Researcher: The target is a putative glucan endo-1,3-beta-D-glucosidase from a flowering plant, and the binder is a nanobody.

Target sequence: MPSRFLWLLLALLCLALTPRRSGGQLEEWCIADKQTPADELKMALDWACEKGGADCSKIQENQACYLPNTLEHHASYAFNNYYQKFKQEGATCYFNAAAIVTALDPSHNSCKFEYLP

Starting nanobody: QVQLVETGGGLVQPGGSLRLSCTASGFTFSDGSMNWVRQAPGKGLEWLSLISARKGFKSYADSVKGRFTISRDNAKNTLYLQMNSLQPDDTAVYFCARALYIFGEIRIEDLDHWGQGTQVTVSS

Computed backbone of the complex, before any changes:
């Protein structure tokens, strides 16, 4: 009786059918809401850089995240830098309603938007 | 003139529930980010929760997350705090307060108008 082969095949099949652990958390970034009025977006960007503790050196001229040179892109970088650094300390993706959360990596060309688990 | 008036405080048993209301006047209520803050006897002010002016974003202090729910009814110019699973250390005066701008971490200094407060006492 080849029942031992059947047992071994069933055991191997059960191992192959065990669910793989995927990352259980969705990666997310905090970026500017493009519908935000420019003056409100500017206030939020200035807060992130001057008071919030975002590293805004990379959105300066000749830096990796300067281009495209728009308020929306600069604010998006700063908001995400703040959010990733401080989310474990309770920071939220709010910025006076100037920000939204996205699961789509907003990195482009030379500009890397960090994700910190 | 901006006015915020809290109601709904009182005495409640441990494990009980209470709903606070805050009625606003003197400003366009839908433009205000509204907050709840409490002060326990002999202690400083503790920020509890906010609900944003736009998008209905809500945030909670860790001490009340899961037990308290903030909401607003802009048609009634009223802010609410539903408090469940109350314990003796929730005993405090509860204030509603407004902020025009909240960019990041909430600071008490960002709250420009305050109600007079309502007493909540949790005691067996």
């Amino acid at each position: 009786m080849p029942s031992r082969f059947l047992w071994l095949l069933l055991a191997l099949l059960c191992l192959a059918l065990t669910p793989r652990r995927s990352g259980g958390q969705l990666e997310e970034w905090c970026i500017a809401d493009k519908q935000t009025p420019a003056d409100e977006l500017k206030m939020a960007l200035d807060w992130a850089c001057e008071k919030g503790g975002a590293d805004c050196s990379k959105i300066q001229e000749n830096q990796a995240c300067y281009l495209p040179n728009t308020l929306e892109h600069h604010a998006s970088y700063a908001f995400n830098n703040y959010y990733q650094k401080f989310k474990q300390e309770g920071a939220t993706c709010y910025f006076n309603a100037a920000a939204i959360v996205t699961a789509l990596d907003p990195s482009h060309n030379s500009c890397k938007f960090e994700y910190l688990p | 003139q901006v006015q915020l008036v809290e109601t709904g405080g009182g005495l409640v048993q441990p494990g009980g529930s209470l709903r606070l209301s805050c009625t606003a006047s003197g400003f366009t209520f839908s433009d205000g980010s509204m907050n709840w803050v409490r002060q326990a006897p002999g202690k400083g002010l503790e920020w509890l929760s906010l609900i944003s002016a736009r998008k209905g974003f809500k945030s909670y202090a860790d001490s009340v997350k899961g037990r308290f729910t903030i909401s607003r009814d802009n048609a009634k110019n009223t802010l609410y705090l539903q408090m469940n699973s109350l314990q003796p250390d929730d005993t405090a005066v509860y204030f509603c307060a407004r902020a025009l701008y909240i960019f990041g971490e909430i600071r008490i200094e960002d709250l420009d108008h305050w109600g007079q407060g309502t007493q909540v006492t949790v005691s067996s």

How does this design sit on the target?

Modeller: It has no reliable predicted placement, so its contacts are unknown. All structures here, and all verdicts on binding, are computed rather than measured. Each variant alters the nanobody and is compared with the incumbent, the best design so far. Numbering runs sequentially along each chain, without an antibody scheme.

Researcher: What does K55W do in CDR2?

Modeller: It trades a flexible, positive lysine for a bulky aromatic, and the variant ranks worse. Its placement is also uncertain, so no contact explains the drop.

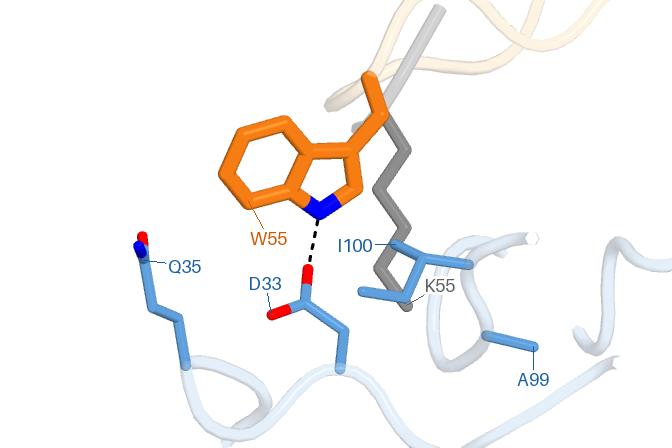
K55W with the old binder laid onto the new pose, showing the old side chain in gray, the new in orange, and target D33, Q35, A99 and I100 in blue. Throughout, dashed lines are the polar contacts of just the one model drawn; a bond that most other predictions lack is treated as absent in the text.

Researcher: And F103E, in CDR3?

Modeller: A hydrophobic ring gives way to an acid. Computed binding goes down, and the nanobody still has no clear position to interpret.

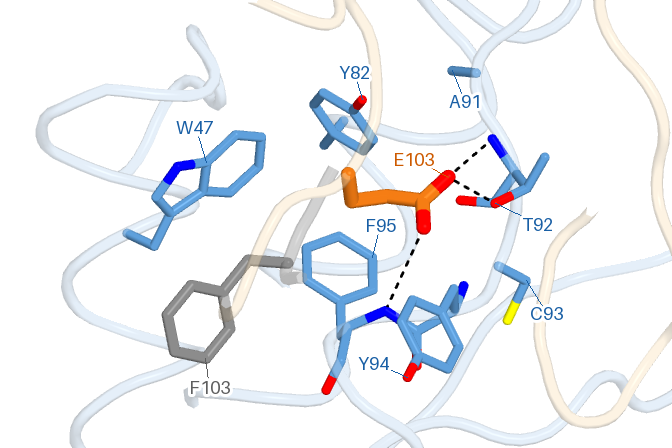
F103E with target W47, Y82, Y94 and F95.

Researcher: What about R54F, in CDR2?

Modeller: With an uncharged ring replacing arginine, this is a poorer predicted binder. The charge may matter, but neither structure is dependable enough to tell.

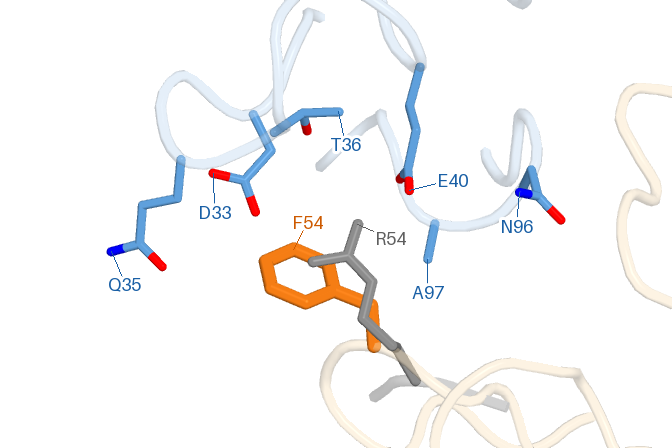
R54F with target D33, T36, E40 and A97.

Researcher: G104W puts the largest side chain where CDR3 has none. How does it fare?

Modeller: It is inferior by the score, so the start remains the incumbent. The docking stays unresolved, and lost glycine flexibility is only a guess at the cause.

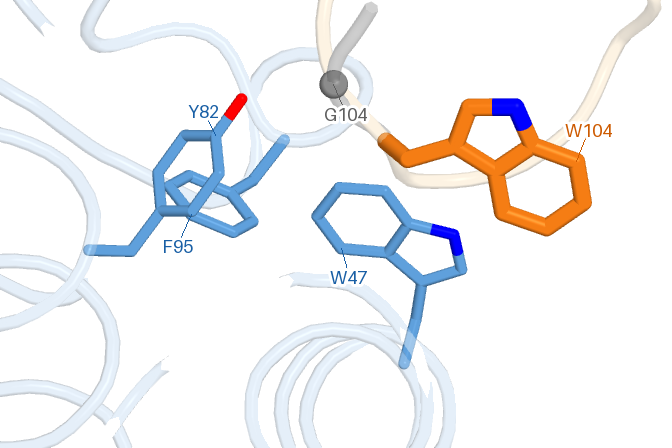
G104W with target W47, Y82 and F95.

Researcher: What happens next door with E105P?

Modeller: A glutamate with no assignable partners becomes proline. The variant ranks far better and becomes the incumbent. The nanobody now has a well-defined pose, with P105 against W47 on a target helix. Proline's nonpolar ring probably suits the tryptophan, and its restricted backbone may steady CDR3. Removing the negative charge could also contribute.

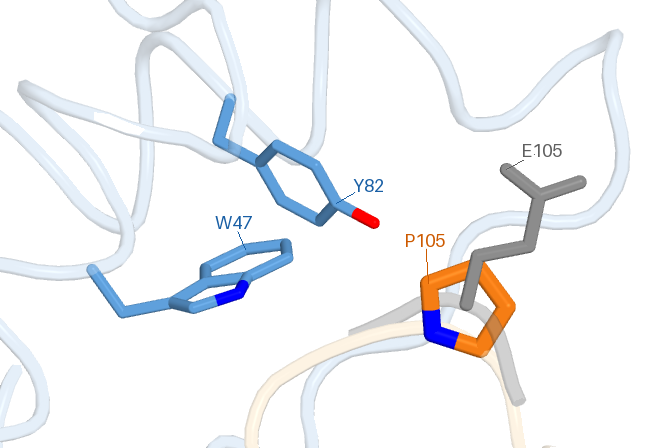
E105P with target W47 and Y82.

Researcher: With P105 carried forward, what does R54Y do?

Modeller: In the incumbent, R54 forms a salt bridge with target E40, rests against target T36 and P37, and hydrogen-bonds to T36 and the backbone of target A97. With tyrosine, computed binding goes down sharply. The pose becomes uncertain, plausibly because tyrosine cannot supply arginine's combination of charge and hydrogen-bond donors.

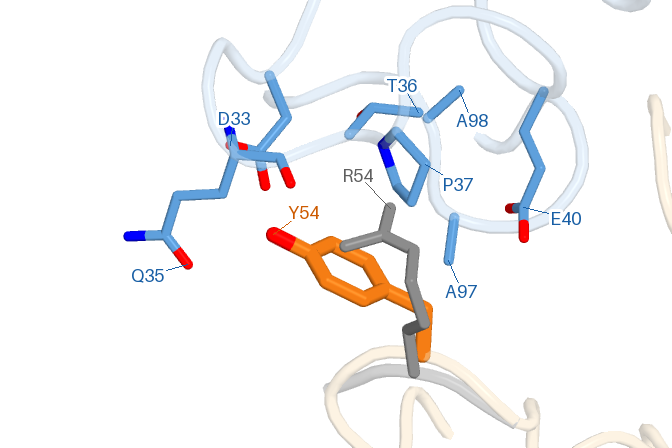
R54Y laid onto the earlier design's pose, with target T36, P37, E40 and A97.

Researcher: And R54L?

Modeller: This puts a nonpolar branch into the same polar network, and it ranks far worse. Leucine only grazes target E40, and a new hydrogen bond from binder K55 to target T36 does not compensate. Phenylalanine, tyrosine and leucine all lose here, suggesting that the site favors arginine's charge and reach.

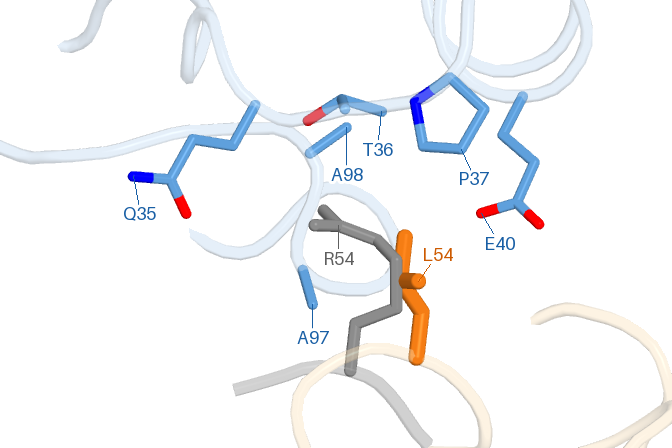
R54L with target T36, P37, E40 and A97.

Researcher: F103Y adds a hydroxyl. What surrounds that ring?

Modeller: F103 nestles among the target's helical M43, A44 and W47 and its loop residues F95 and N96. The tyrosine variant is a far poorer predicted binder. It keeps those neighbors, and binder R54 adds packing against target A97, so the contacts do not explain the loss. One possibility is the cost of burying a hydroxyl in a largely hydrophobic site.

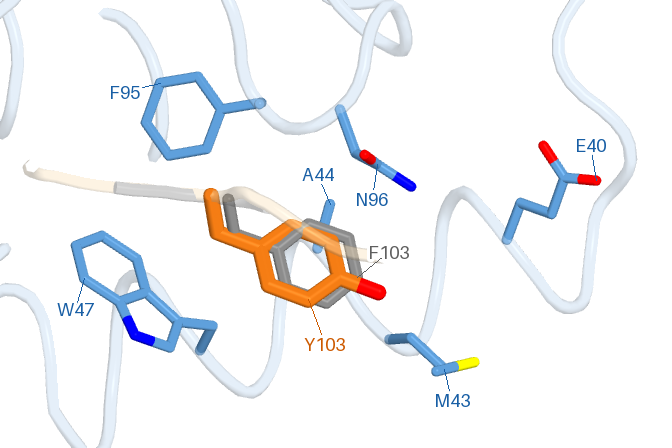
F103Y with target M43, A44, W47, F95 and N96.

Researcher: How does K55W fare with P105 present?

Modeller: Here K55 pairs with the negative charge of target D33, and it lies against target A97 while hydrogen-bonding to its backbone. The variant is far inferior by the score and has no trustworthy pose. Tryptophan loses in both backgrounds, probably because it cannot form the salt bridge and is harder to accommodate.

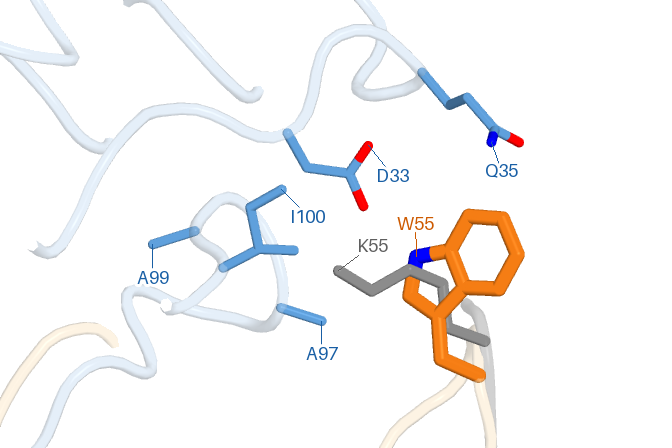
K55W with target D33, A97, A99 and I100.

Researcher: What about I102W, in CDR3?

Modeller: I102 uses its backbone to hydrogen-bond with target N96, including a backbone-to-backbone link. The substitution ranks worse. Tryptophan keeps that bonding and reaches target Y94, but CDR2's contacts shift. Binder R54 loses its packing on target T36 and P37 and its hydrogen bond to the A97 backbone. It instead leans on A97 and bonds through its own backbone to Y94, while binder F57 meets target T92. The added bulk may disturb a more favorable arrangement.

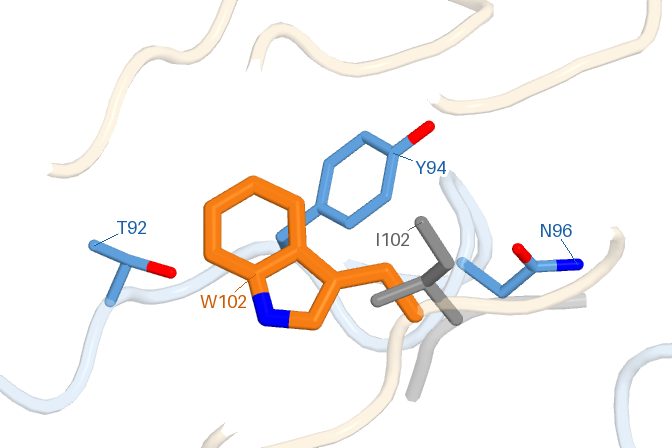
I102W with target T92, Y94 and N96.

Researcher: And I102T, a smaller, polar residue on that same hydrogen-bonded backbone?

Modeller: Computed binding goes down. Only the backbone-to-backbone link between this position and target N96 survives. Binder Y101 loses its contact with N96, binder R54 stops packing against target T36 and P37, and binder D31 comes near the like-charged target E40. Both substitutions suggest that isoleucine helps position the surrounding interface.

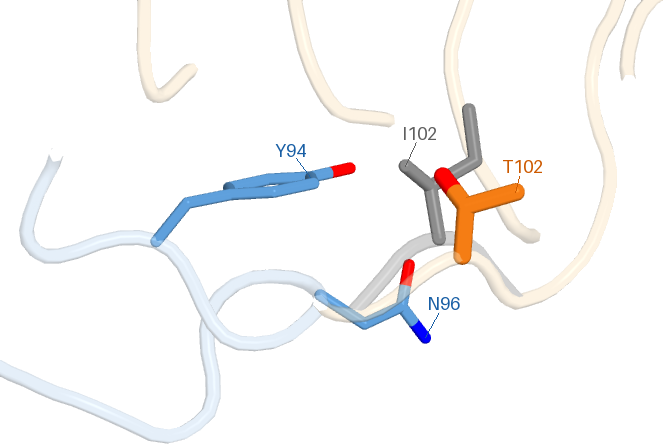
I102T with target Y94 and N96.

Researcher: What does F103L do?

Modeller: It replaces the ring lying among target M43, A44, W47, F95 and N96 with a smaller aliphatic group. The variant ranks far worse and can no longer be placed reliably. Hydrophobicity alone seems insufficient without phenylalanine's size and flat shape.

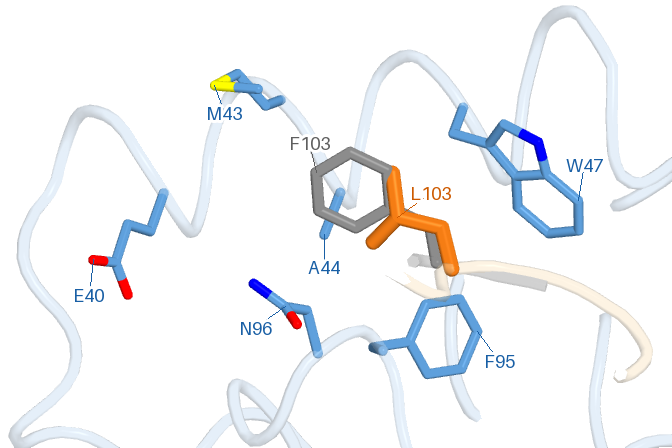
F103L with target M43, A44, W47, F95 and N96.

Researcher: How about Y101W?

Modeller: Y101, in CDR3, sits against target M43 and N96. Tryptophan makes a much poorer predicted binder. It retains M43 but touches target E40 in place of N96, so the larger ring may fit badly between the target's helix and loop.

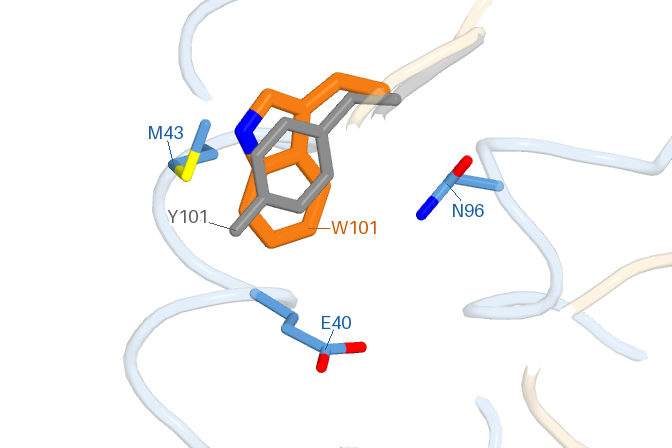
Y101W with target E40, M43 and N96.

Researcher: And S30G, in CDR1?

Modeller: S30 has no persistent contact with the target. The variant is inferior by the score. Glycine makes no lasting contact either, and binder R54 gains packing on target A97, which leaves the drop unexplained. A more flexible CDR1 is one possible cause.

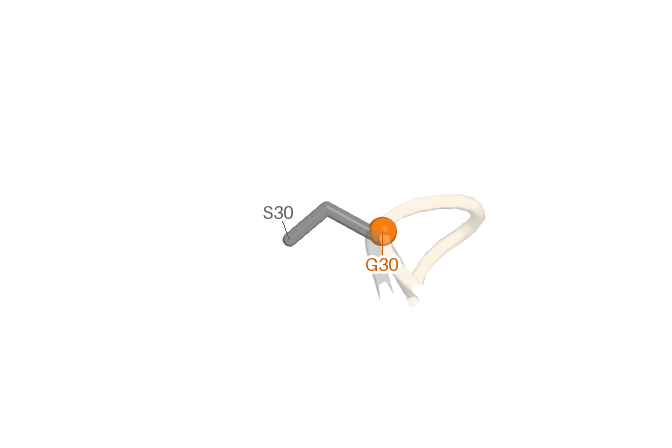
S30G, with no target residue close enough to be drawn.

Researcher: What happens with F57I, in CDR2?

Modeller: F57 rests on Y94 in a target loop. With isoleucine, computed binding goes up, and this variant becomes the incumbent. I57 keeps the Y94 contact and also meets target A97. A compact, branched side chain may follow this surface more closely than a flat ring.

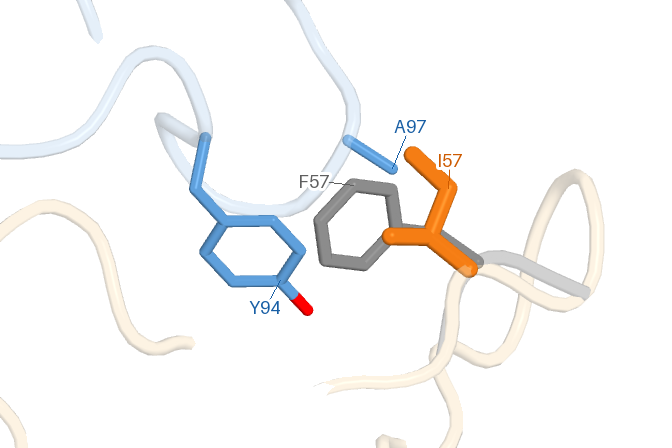
F57I with target Y94 and A97.

Researcher: With I57 and P105 in place, what does F103D do?

Modeller: F103 still contacts target M43, A44, W47, F95 and N96. Aspartate ranks far worse, leaving no dependable pose. A short, charged side chain probably suits this hydrophobic patch poorly, consistent with the earlier glutamate result.

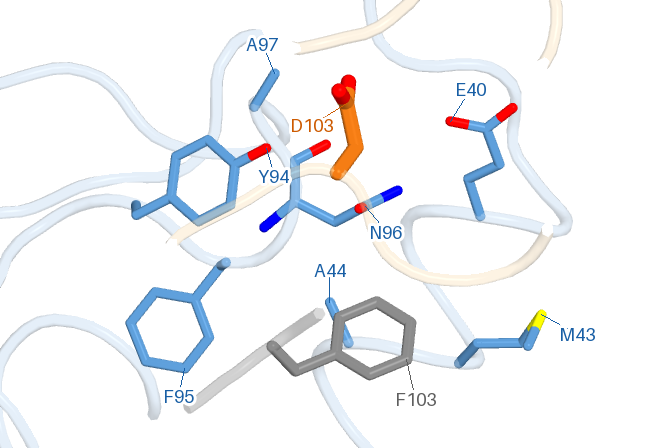
F103D laid onto the earlier design's pose, with target M43, A44, F95 and N96.

Researcher: Which design is best overall?

Modeller: The one carrying E105P and F57I. It ranks far better than the start, and its interface is predicted with confidence.

Its sequence: QVQLVETGGGLVQPGGSLRLSCTASGFTFSDGSMNWVRQAPGKGLEWLSLISARKGIKSYADSVKGRFTISRDNAKNTLYLQMNSLQPDDTAVYFCARALYIFGPIRIEDLDHWGQGTQVTVSS

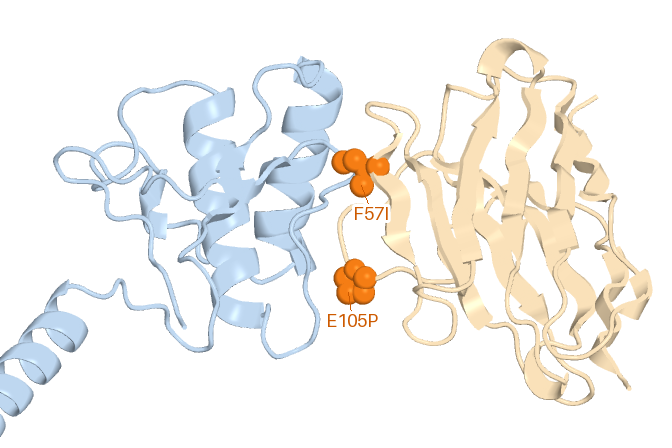
The whole final complex, with the target in pale blue, the binder in pale orange, and the side chains changed by F57I and E105P as orange spheres.

Researcher: What does this target want from a binder?

Modeller: The predictions favor closely fitted rings from CDR3: proline at 105 against target W47, phenylalanine at 103 in the patch around target M43, A44, W47 and F95, and tyrosine at 101 across target M43 and N96. Isoleucine is preferred at 102, where its backbone bonds to target N96 and, in the final design, it also touches target Y94.

In CDR2, they favor long, positive side chains facing the target's acids, with R54 paired to E40 and K55 to D33. Both also hydrogen-bond to the backbone of target A97, and K55 reaches that of target A99. Isoleucine at 57 spans target Y94 and A97. Binder L50 and S52 also touch Y94, though no variant tests them.

The predictions disfavor hydrophobic or aromatic replacements at binder positions 54 and 55, tryptophan at 101, 102 or 104, threonine at 102, and glycine at 30. Position 103 looks especially exacting, since the acids lower computed binding and so do the seemingly conservative tyrosine and leucine.